# Minibinder variants against the KH-like domain of GTPase Der

The target is the KH-like domain of GTPase Der from Polynucleobacter asymbioticus.

Target sequence: AKLPTPRLTRILQEAIEHQQPKRVGMGRPKLRYAHQGGMNPPIVVIHGTSLSGVTDSYKRYLEGRFRDVFKLRGTPLRIQMNTAK

Starting binder sequence: DLKNPPPMEDGRVKLEELRIRAGKLREHGLDRYADDLERITSESTEEEVFRAFVLAVDEYRRRRAQ

Predicted starting complex, target first:
Amino acid sequence: AKLPTPRLTRILQEAIEHQQPKRVGMGRPKLRYAHQGGMNPPIVVIHGTSLSGVTDSYKRYLEGRFRDVFKLRGTPLRIQMNTAK
Amino acid sequence: DLKNPPPMEDGRVKLEELRIRAGKLREHGLDRYADDLERITSESTEEEVFRAFVLAVDEYRRRRAQ
Repeated sequence: AKLPTPRLTRILQEAIEHQQPKRVGMGRPKLRYAHQGGMNPPIVVIHGTSLSGVTDSYKRYLEGRFRDVFKLRGTPLRIQMNTAK
Repeated sequence: DLKNPPPMEDGRVKLEELRIRAGKLREHGLDRYADDLERITSESTEEEVFRAFVLAVDEYRRRRAQ
């Protein structure tokens, strides 16, 4: 099943509120919206600015948050970062 | 509201709701970004729609010194 974009975006916002991505270089990553880009495996597409600066460790943190929401066991979840600029 | 995601349904944008969002952008002095939203059509991709909203909300937050 596919989760609604408003729910995924709220989960993203809550995850960021709990643990902020660290600043890398001159820009700070701004993760604005999340939506589901597929099923089996689920792909969470994140839109924002300066997302190339998101560390692998922060991606793993987000994966954990979304994996809990999707209640996954043995199924990988993927995150795709789409930078607007 | 800018914090809400773009109005998409089954991969298609709700143009009427999008025009409402563009009006709200104008209310906040973001006319250029509202113009970008008004150029969106039923043929626009999800990525194009999300990009326009990301740029708008990023500028809005920047102006309000969040």

All structures and effects described here are computed predictions, and none has been confirmed by experiment.

## Trial 1: alanine in place of Asp58

Alanine in place of Asp58, on binder helix 3, is strongly disfavored by the calculation relative to the starting design, which serves as the baseline. The aspartate forms a salt bridge with target Arg32 and rests against target Thr49, whereas the variant has no reliably predicted binding position. Alanine cannot pair with the arginine, which probably accounts for the loss.

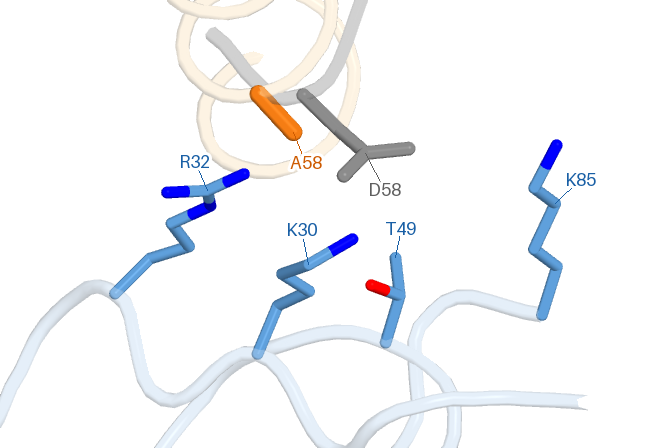
Alanine in place of Asp58, overlaid on the baseline pose, with the old side chain gray, the new one orange and target residues, including Arg32 and Thr49, blue. The close-ups each come from a single predicted structure, whose polar contacts are dashed; the text goes by what most predictions agree on, which may be fewer bonds.

## Trial 2: asparagine in place of Arg51

Asparagine in place of Arg51, on helix 3, has a large negative predicted effect. In the baseline, the arginine lies against target Ala84 and hydrogen-bonds to its backbone. The variant cannot be placed with confidence, but asparagine may be too short to cover that loop of the target. Arg51 stays.

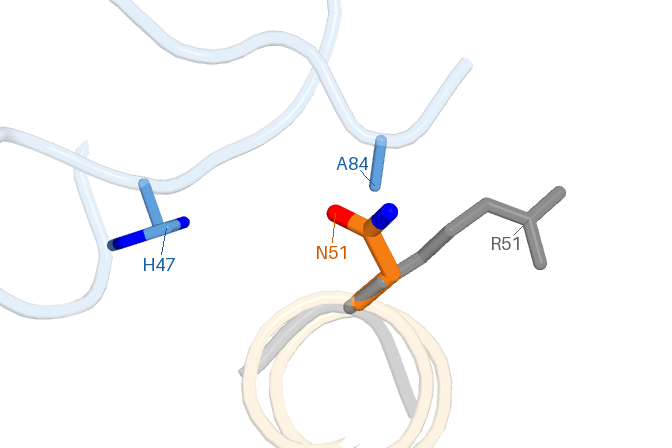
Asparagine in place of Arg51, overlaid on the baseline pose near target His47 and Ala84.

## Trial 3: alanine in place of Arg51

The calculation strongly disfavors alanine in place of Arg51. A methyl group replaces the long side chain that reaches target Ala84, and the modelled complex becomes uncertain. Since neither a short polar residue nor a short nonpolar one substitutes, the position may need arginine's reach or charge.

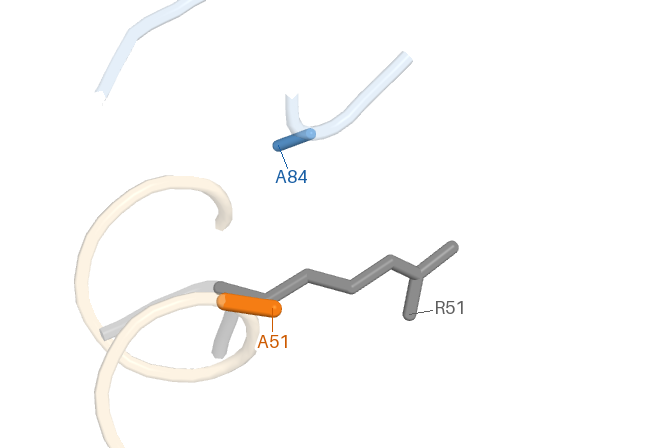
Alanine in place of Arg51, superimposed on the baseline beside target Ala84.

## Trial 4: valine in place of Phe50

With valine in place of Phe50, on helix 3, the predicted effect is strongly negative. The phenyl ring contacts target Thr5 and the strand residues Tyr33, His35 and His47. Valine's own contacts are uncertain, but a small branched side chain is unlikely to span these aromatic neighbors as a flat ring does. The baseline is unchanged.

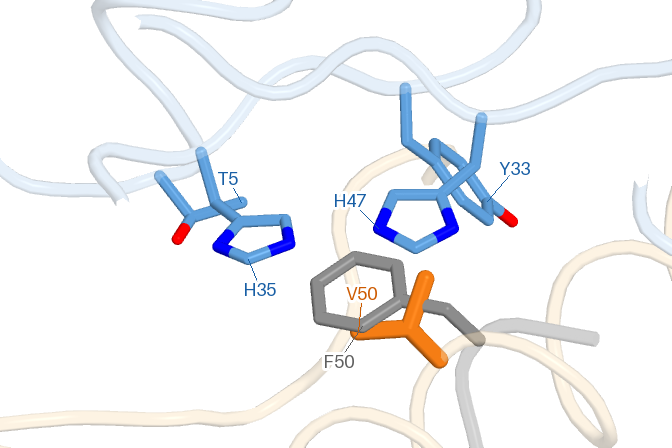
Valine in place of Phe50, with target Thr5, Tyr33, His35 and His47.

## Trial 5: threonine, serine and methionine in place of Glu47, Phe50 and Arg51

Threonine in place of Glu47, serine in place of Phe50 and methionine in place of Arg51 are together heavily disfavored. These helix 3 mutations remove the glutamate that hydrogen-bonds to target Asn82, the ring against target Tyr33 and the arginine on target Ala84. No dependable complex emerges. Loss of the ring could suffice, given trial 4, but the contributions cannot be separated.

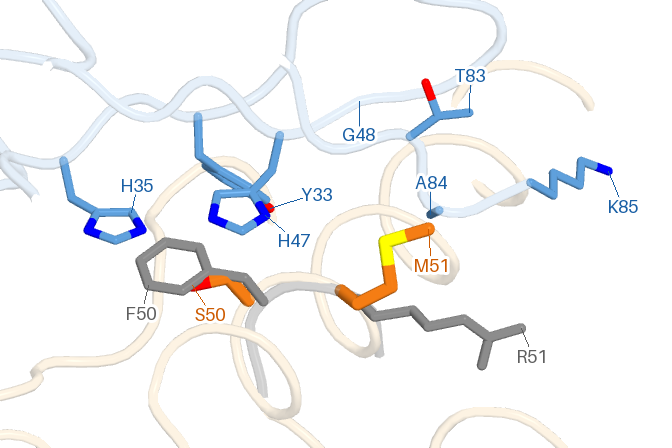
Serine and methionine in place of Phe50 and Arg51, overlaid on the baseline pose near target Tyr33, His35, His47 and Ala84.

## Trial 6: tyrosine, asparagine and leucine in place of Leu2, Phe50 and Val54

Combining tyrosine in place of Leu2, asparagine in place of Phe50 and leucine in place of Val54 gives a large negative predicted effect. In the baseline, binder loop residue Leu2 makes a backbone hydrogen bond to target Tyr33. Val54, on helix 3, sits among target Arg32, Tyr33, His47, Gly48 and Ala84. The variant's placement is unresolved. Asparagine gives up the aromatic surface and leucine may crowd the valine's site, though neither is tested alone.

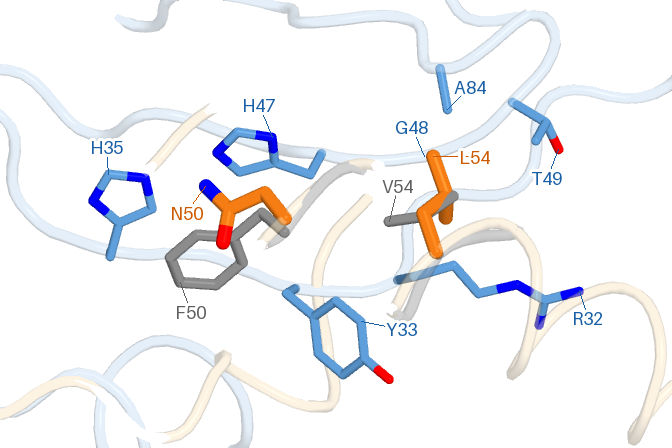
Leucine and asparagine in place of Val54 and Phe50, superimposed on the baseline near target Arg32, Tyr33, His35 and His47.

## Trial 7: asparagine in place of Val54

Asparagine in place of Val54 is strongly disfavored by the calculation. Valine offers a compact nonpolar surface to target Tyr33, His47 and Gly48, and the variant finds no convincing fit. An amide in this enclosed site would probably shed water without gaining suitable hydrogen-bond partners.

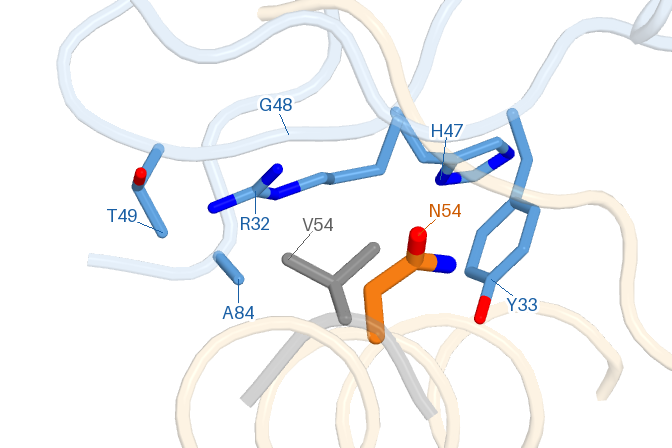
Asparagine in place of Val54, overlaid on the baseline pose among target Tyr33, His47, Gly48 and Ala84.

## Trial 8: tyrosine, leucine and valine in place of Glu47, Phe50 and Phe53

For tyrosine in place of Glu47, leucine in place of Phe50 and valine in place of Phe53, the predicted effect is large and negative. Both helix 3 phenylalanines lean on target Tyr33 in the baseline, while Glu47 bonds to target Asn82. The new contacts cannot be trusted. Smaller aliphatic residues plausibly cover Tyr33 less well, although the bulky new tyrosine may also contribute.

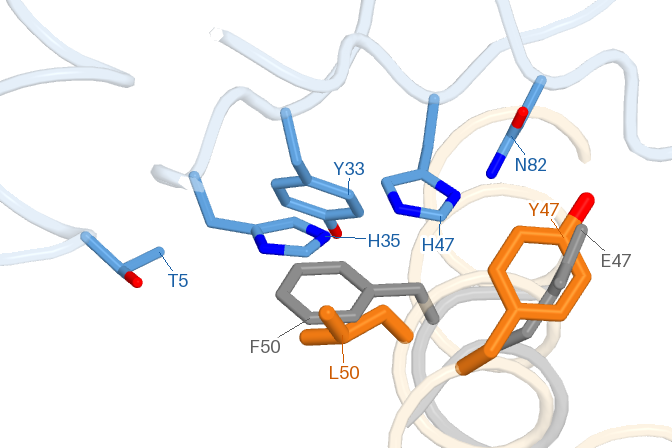
Leucine and tyrosine in place of Phe50 and Glu47, superimposed on the baseline near target Tyr33, His35, His47 and Asn82.

## Trial 9: glutamate in place of Asp58

Glutamate in place of Asp58 is heavily disfavored. The mutation keeps the charge that pairs with target Arg32, yet the binder's position becomes uncertain. Taken with the alanine variant, this suggests that geometry matters as well as charge: an extra methylene may misalign the carboxylate beside target Arg32 and Thr49.

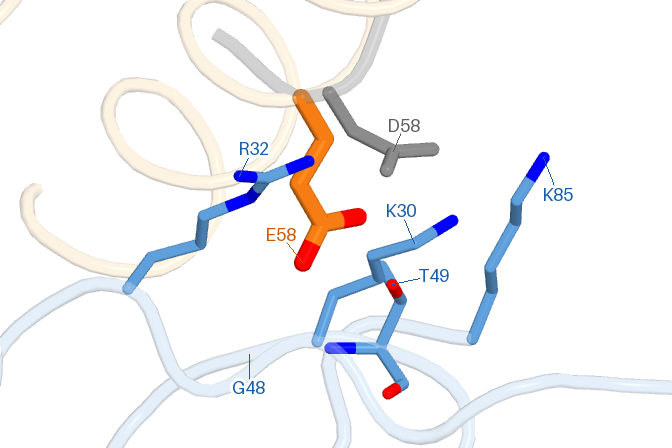
Glutamate in place of Asp58, overlaid on the baseline pose near target Lys30, Arg32, Thr49 and Lys85.

## Trial 10: glutamate in place of Val54

Glutamate in place of Val54 has a strongly negative predicted effect. Although the valine touches positively charged target Arg32, it is also hemmed in by target Tyr33, His47, Gly48 and Ala84. No reliable arrangement is found for the variant, and the cost of burying a longer, charged side chain is a likely cause.

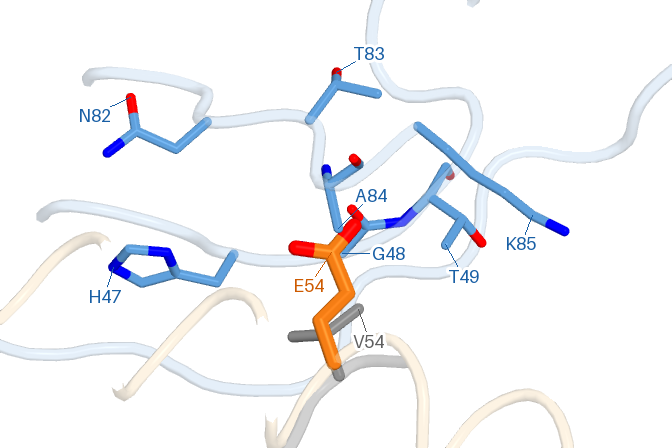
Glutamate in place of Val54, superimposed on the baseline near target His47, Gly48, Thr49 and Ala84.

## Trial 11: serine, glutamine and tryptophan in place of Glu47, Phe50 and Arg51

A variant with serine in place of Glu47, glutamine in place of Phe50 and tryptophan in place of Arg51 is strongly disfavored. The original side chains meet target Asn82, the patch around Tyr33 and Ala84, respectively, while the new ones have no dependable placement. A ring at binder position 51 apparently does not make up for the combined losses. The starting design remains the baseline.

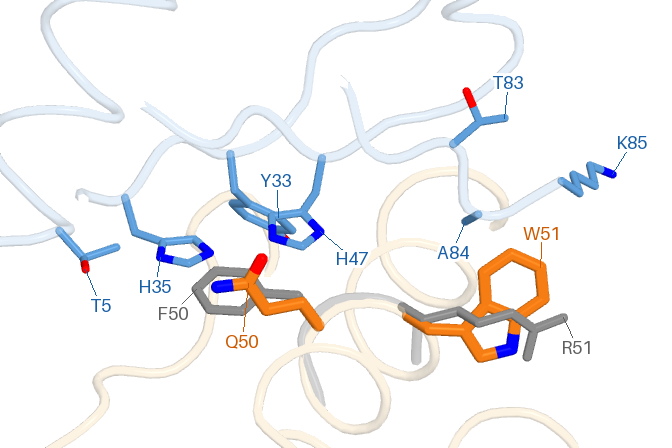
Tryptophan and glutamine in place of Arg51 and Phe50, overlaid on the baseline pose near target Tyr33, His35, His47 and Ala84.

## Trial 12: valine in place of Glu46

Valine in place of Glu46, on helix 3, is favored by the calculation and enters the baseline. Both residues rest against target His35, but a small nonpolar group may suit the ring better than a flexible, hydrated carboxylate. Elsewhere, binder Lys3 gains a backbone hydrogen bond to target Gln13, and binder Asp58 gains a salt bridge with target Lys85, so the benefit may be partly indirect. Binder Arg51 loses its hydrogen bond to the backbone of target Ala84, which suggests that this bond is not the arginine's main contribution.

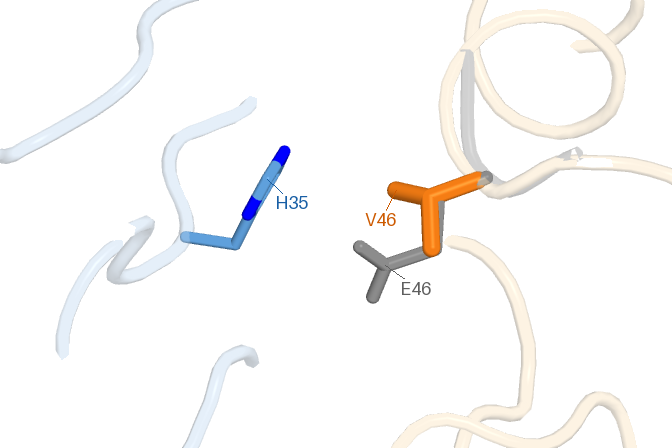
Valine in place of Glu46, beside target His35.

## Trial 13: proline, alanine and glutamate in place of Phe50, Arg51 and Arg61

With proline in place of Phe50, alanine in place of Arg51 and glutamate in place of Arg61, the predicted effect is strongly negative against the new baseline. Arg61, on helix 3, lies near the like charge of target Arg32, so an acid could relieve repulsion. However, the variant also gives up the side chains covering target Tyr33 and Ala84, and proline may distort the helix. The complex is poorly defined, and any separate effect of the glutamate is hidden.

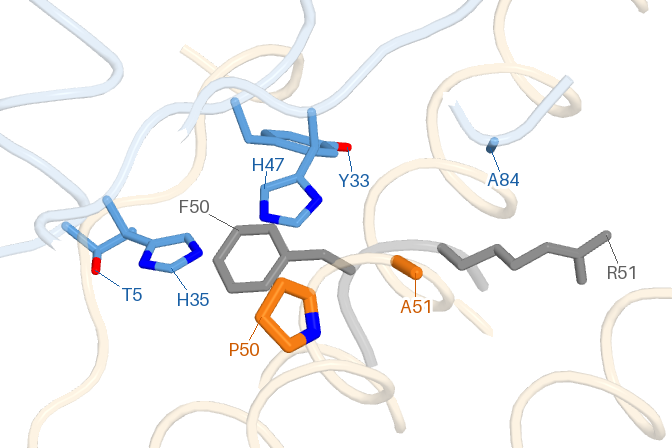
Proline and alanine in place of Phe50 and Arg51, superimposed on the baseline near target Tyr33, His35, His47 and Ala84.

## Trial 14: glutamine in place of Val54

Glutamine in place of Val54 is heavily disfavored. The valine's close fit against target Tyr33, His47 and Gly48 gives way to an uncertain interface. Asparagine, glutamate and glutamine now share this outcome, implying that the site tolerates added polarity or size poorly, with or without a charge.

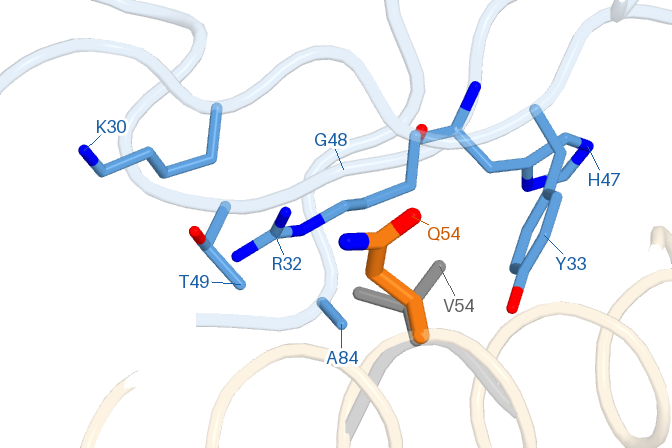
Glutamine in place of Val54, overlaid on the baseline pose among target Arg32, Tyr33, His47 and Gly48.

## Trial 15: proline in place of Leu55

Proline in place of Leu55 produces a large negative predicted effect. The leucine extends from helix 3 to target loop residues Ala84 and Lys85, whereas the variant is not confidently positioned. Proline is shorter and lacks the backbone NH used in helical hydrogen bonding, so lost packing, a disturbed helix or both could be responsible.

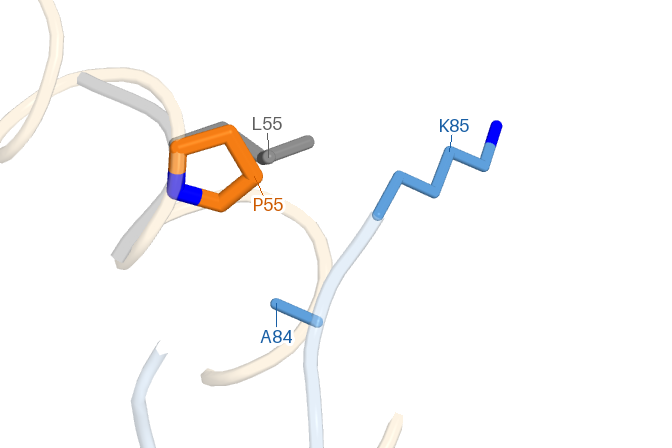
Proline in place of Leu55, beside target Ala84 and Lys85.

## Trial 16: threonine in place of Glu47

For threonine in place of Glu47, the predicted effect is positive, and the mutation is carried forward with Val46. In the current baseline, the glutamate only grazes target His47 and Asn82, and threonine does the same. Binder Lys3 loses its backbone hydrogen bond to target Gln13, and binder Pro5 loses contact with target Thr9. These contacts do not explain the gain. The result does suggest that the mutations at positions 50 and 51 drive the loss in trial 5, which includes this same threonine.

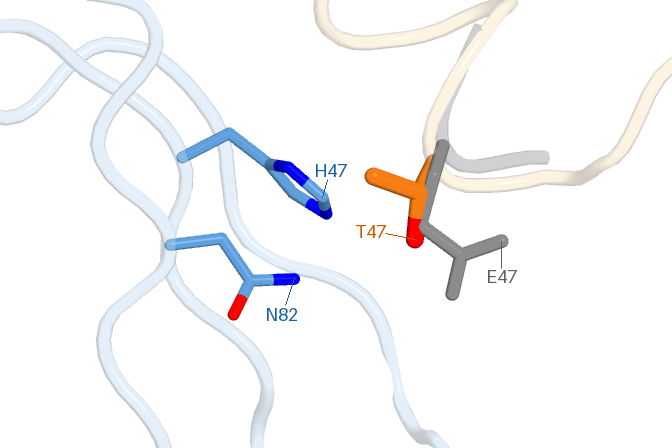
Threonine in place of binder Glu47, near target His47 and Asn82.

## Trial 17: isoleucine, tyrosine and aspartate in place of Leu2, Phe50 and Arg61

Isoleucine in place of Leu2, tyrosine in place of Phe50 and aspartate in place of Arg61 are jointly favored by the calculation, and all three join the baseline. Asp61 forms a salt bridge with target Arg32, where two positive charges previously lay close. Tyr50 keeps the ring contacts with target Tyr33, His35 and His47, but not Thr5. Leu2 only brushes target Tyr33, and Ile2 has no consistent partner.

Elsewhere, binder Lys3 approaches the like charge of target Arg32, and binder Pro5, Phe53 and Val54 lose their contacts with target Pro6, Tyr33 and Arg32, respectively. The charge reversal is a plausible source of the gain, but no variant isolates it.

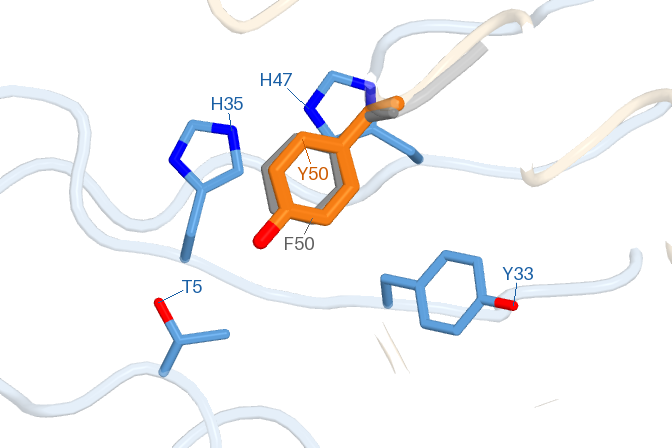
Tyrosine in place of Phe50, with target Thr5, Tyr33, His35 and His47.

## Trial 18: phenylalanine, isoleucine and glutamate in place of Pro5, Arg51 and Asp61

Together, phenylalanine in place of Pro5, isoleucine in place of Arg51 and glutamate in place of Asp61 have a large negative predicted effect. In this baseline, binder loop residue Pro5 touches target Tyr33 and, once again, Thr9. Arg51 lies on target Ala84, and Asp61 pairs with target Arg32. With no reliable complex for the variant, a bulkier and less rigid loop, the missing arginine and the longer acid all remain possible causes.

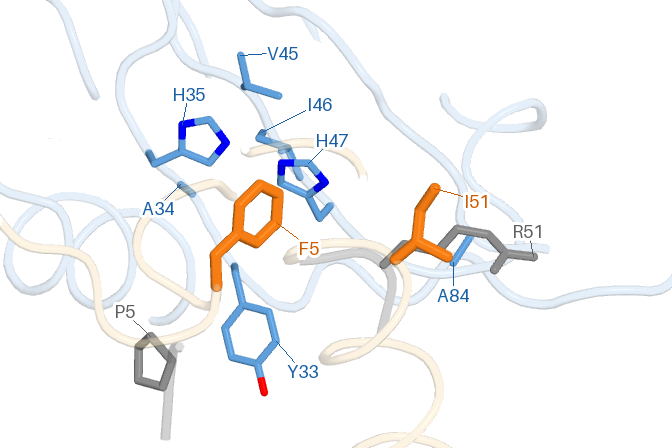
Isoleucine and phenylalanine in place of Arg51 and Pro5, superimposed on the baseline near target Tyr33, His35, His47 and Ala84.

## Trial 19: arginine in place of Tyr50

Arginine in place of Tyr50 is strongly disfavored, and the tyrosine stays. Its ring lies against target Tyr33, His35 and His47, while the arginine variant has no well-defined position. A guanidinium group can stack on rings, but its charge and flexible linker probably make it a poor substitute on this patch.

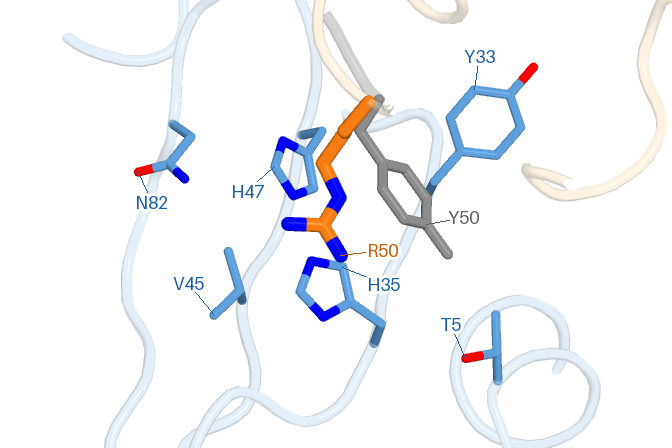
Arginine in place of Tyr50, overlaid on the baseline pose near target Tyr33, His35 and His47.

## The final design and what the predictions favor

The best design is that of trial 17, which the calculation strongly favors over the start. It carries Ile2, Val46, Thr47, Tyr50 and Asp61.

Final binder sequence: DIKNPPPMEDGRVKLEELRIRAGKLREHGLDRYADDLERITSESTVTEVYRAFVLAVDEYDRRRAQ

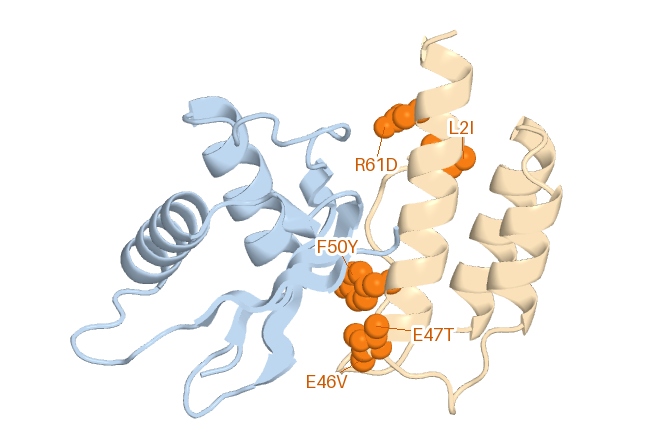
The final complex, with the target pale blue, the binder pale orange and the side chains that differ from the start as orange spheres.

The predictions favor an intact helix 3 laid against the target's strands, with support from the binder's N-terminal loop at target Tyr33. Binder position 50 calls for an aromatic ring, phenylalanine or tyrosine, against target Tyr33, His35 and His47. Position 54 suits a compact nonpolar valine beside target Gly48, while Arg51 and Leu55 cover the target loop at Ala84. Target Arg32 is best met by aspartate at binder position 58. A second aspartate at 61 also pairs with it, although its support comes only from a combined trial. At the edge of the interface, valine at binder position 46 and threonine at 47 are each preferred to glutamate.

The calculation disfavors nonaromatic residues at 50, shorter replacements for Arg51, polar or charged residues at 54, proline within helix 3, and either removing or lengthening the acid at 58.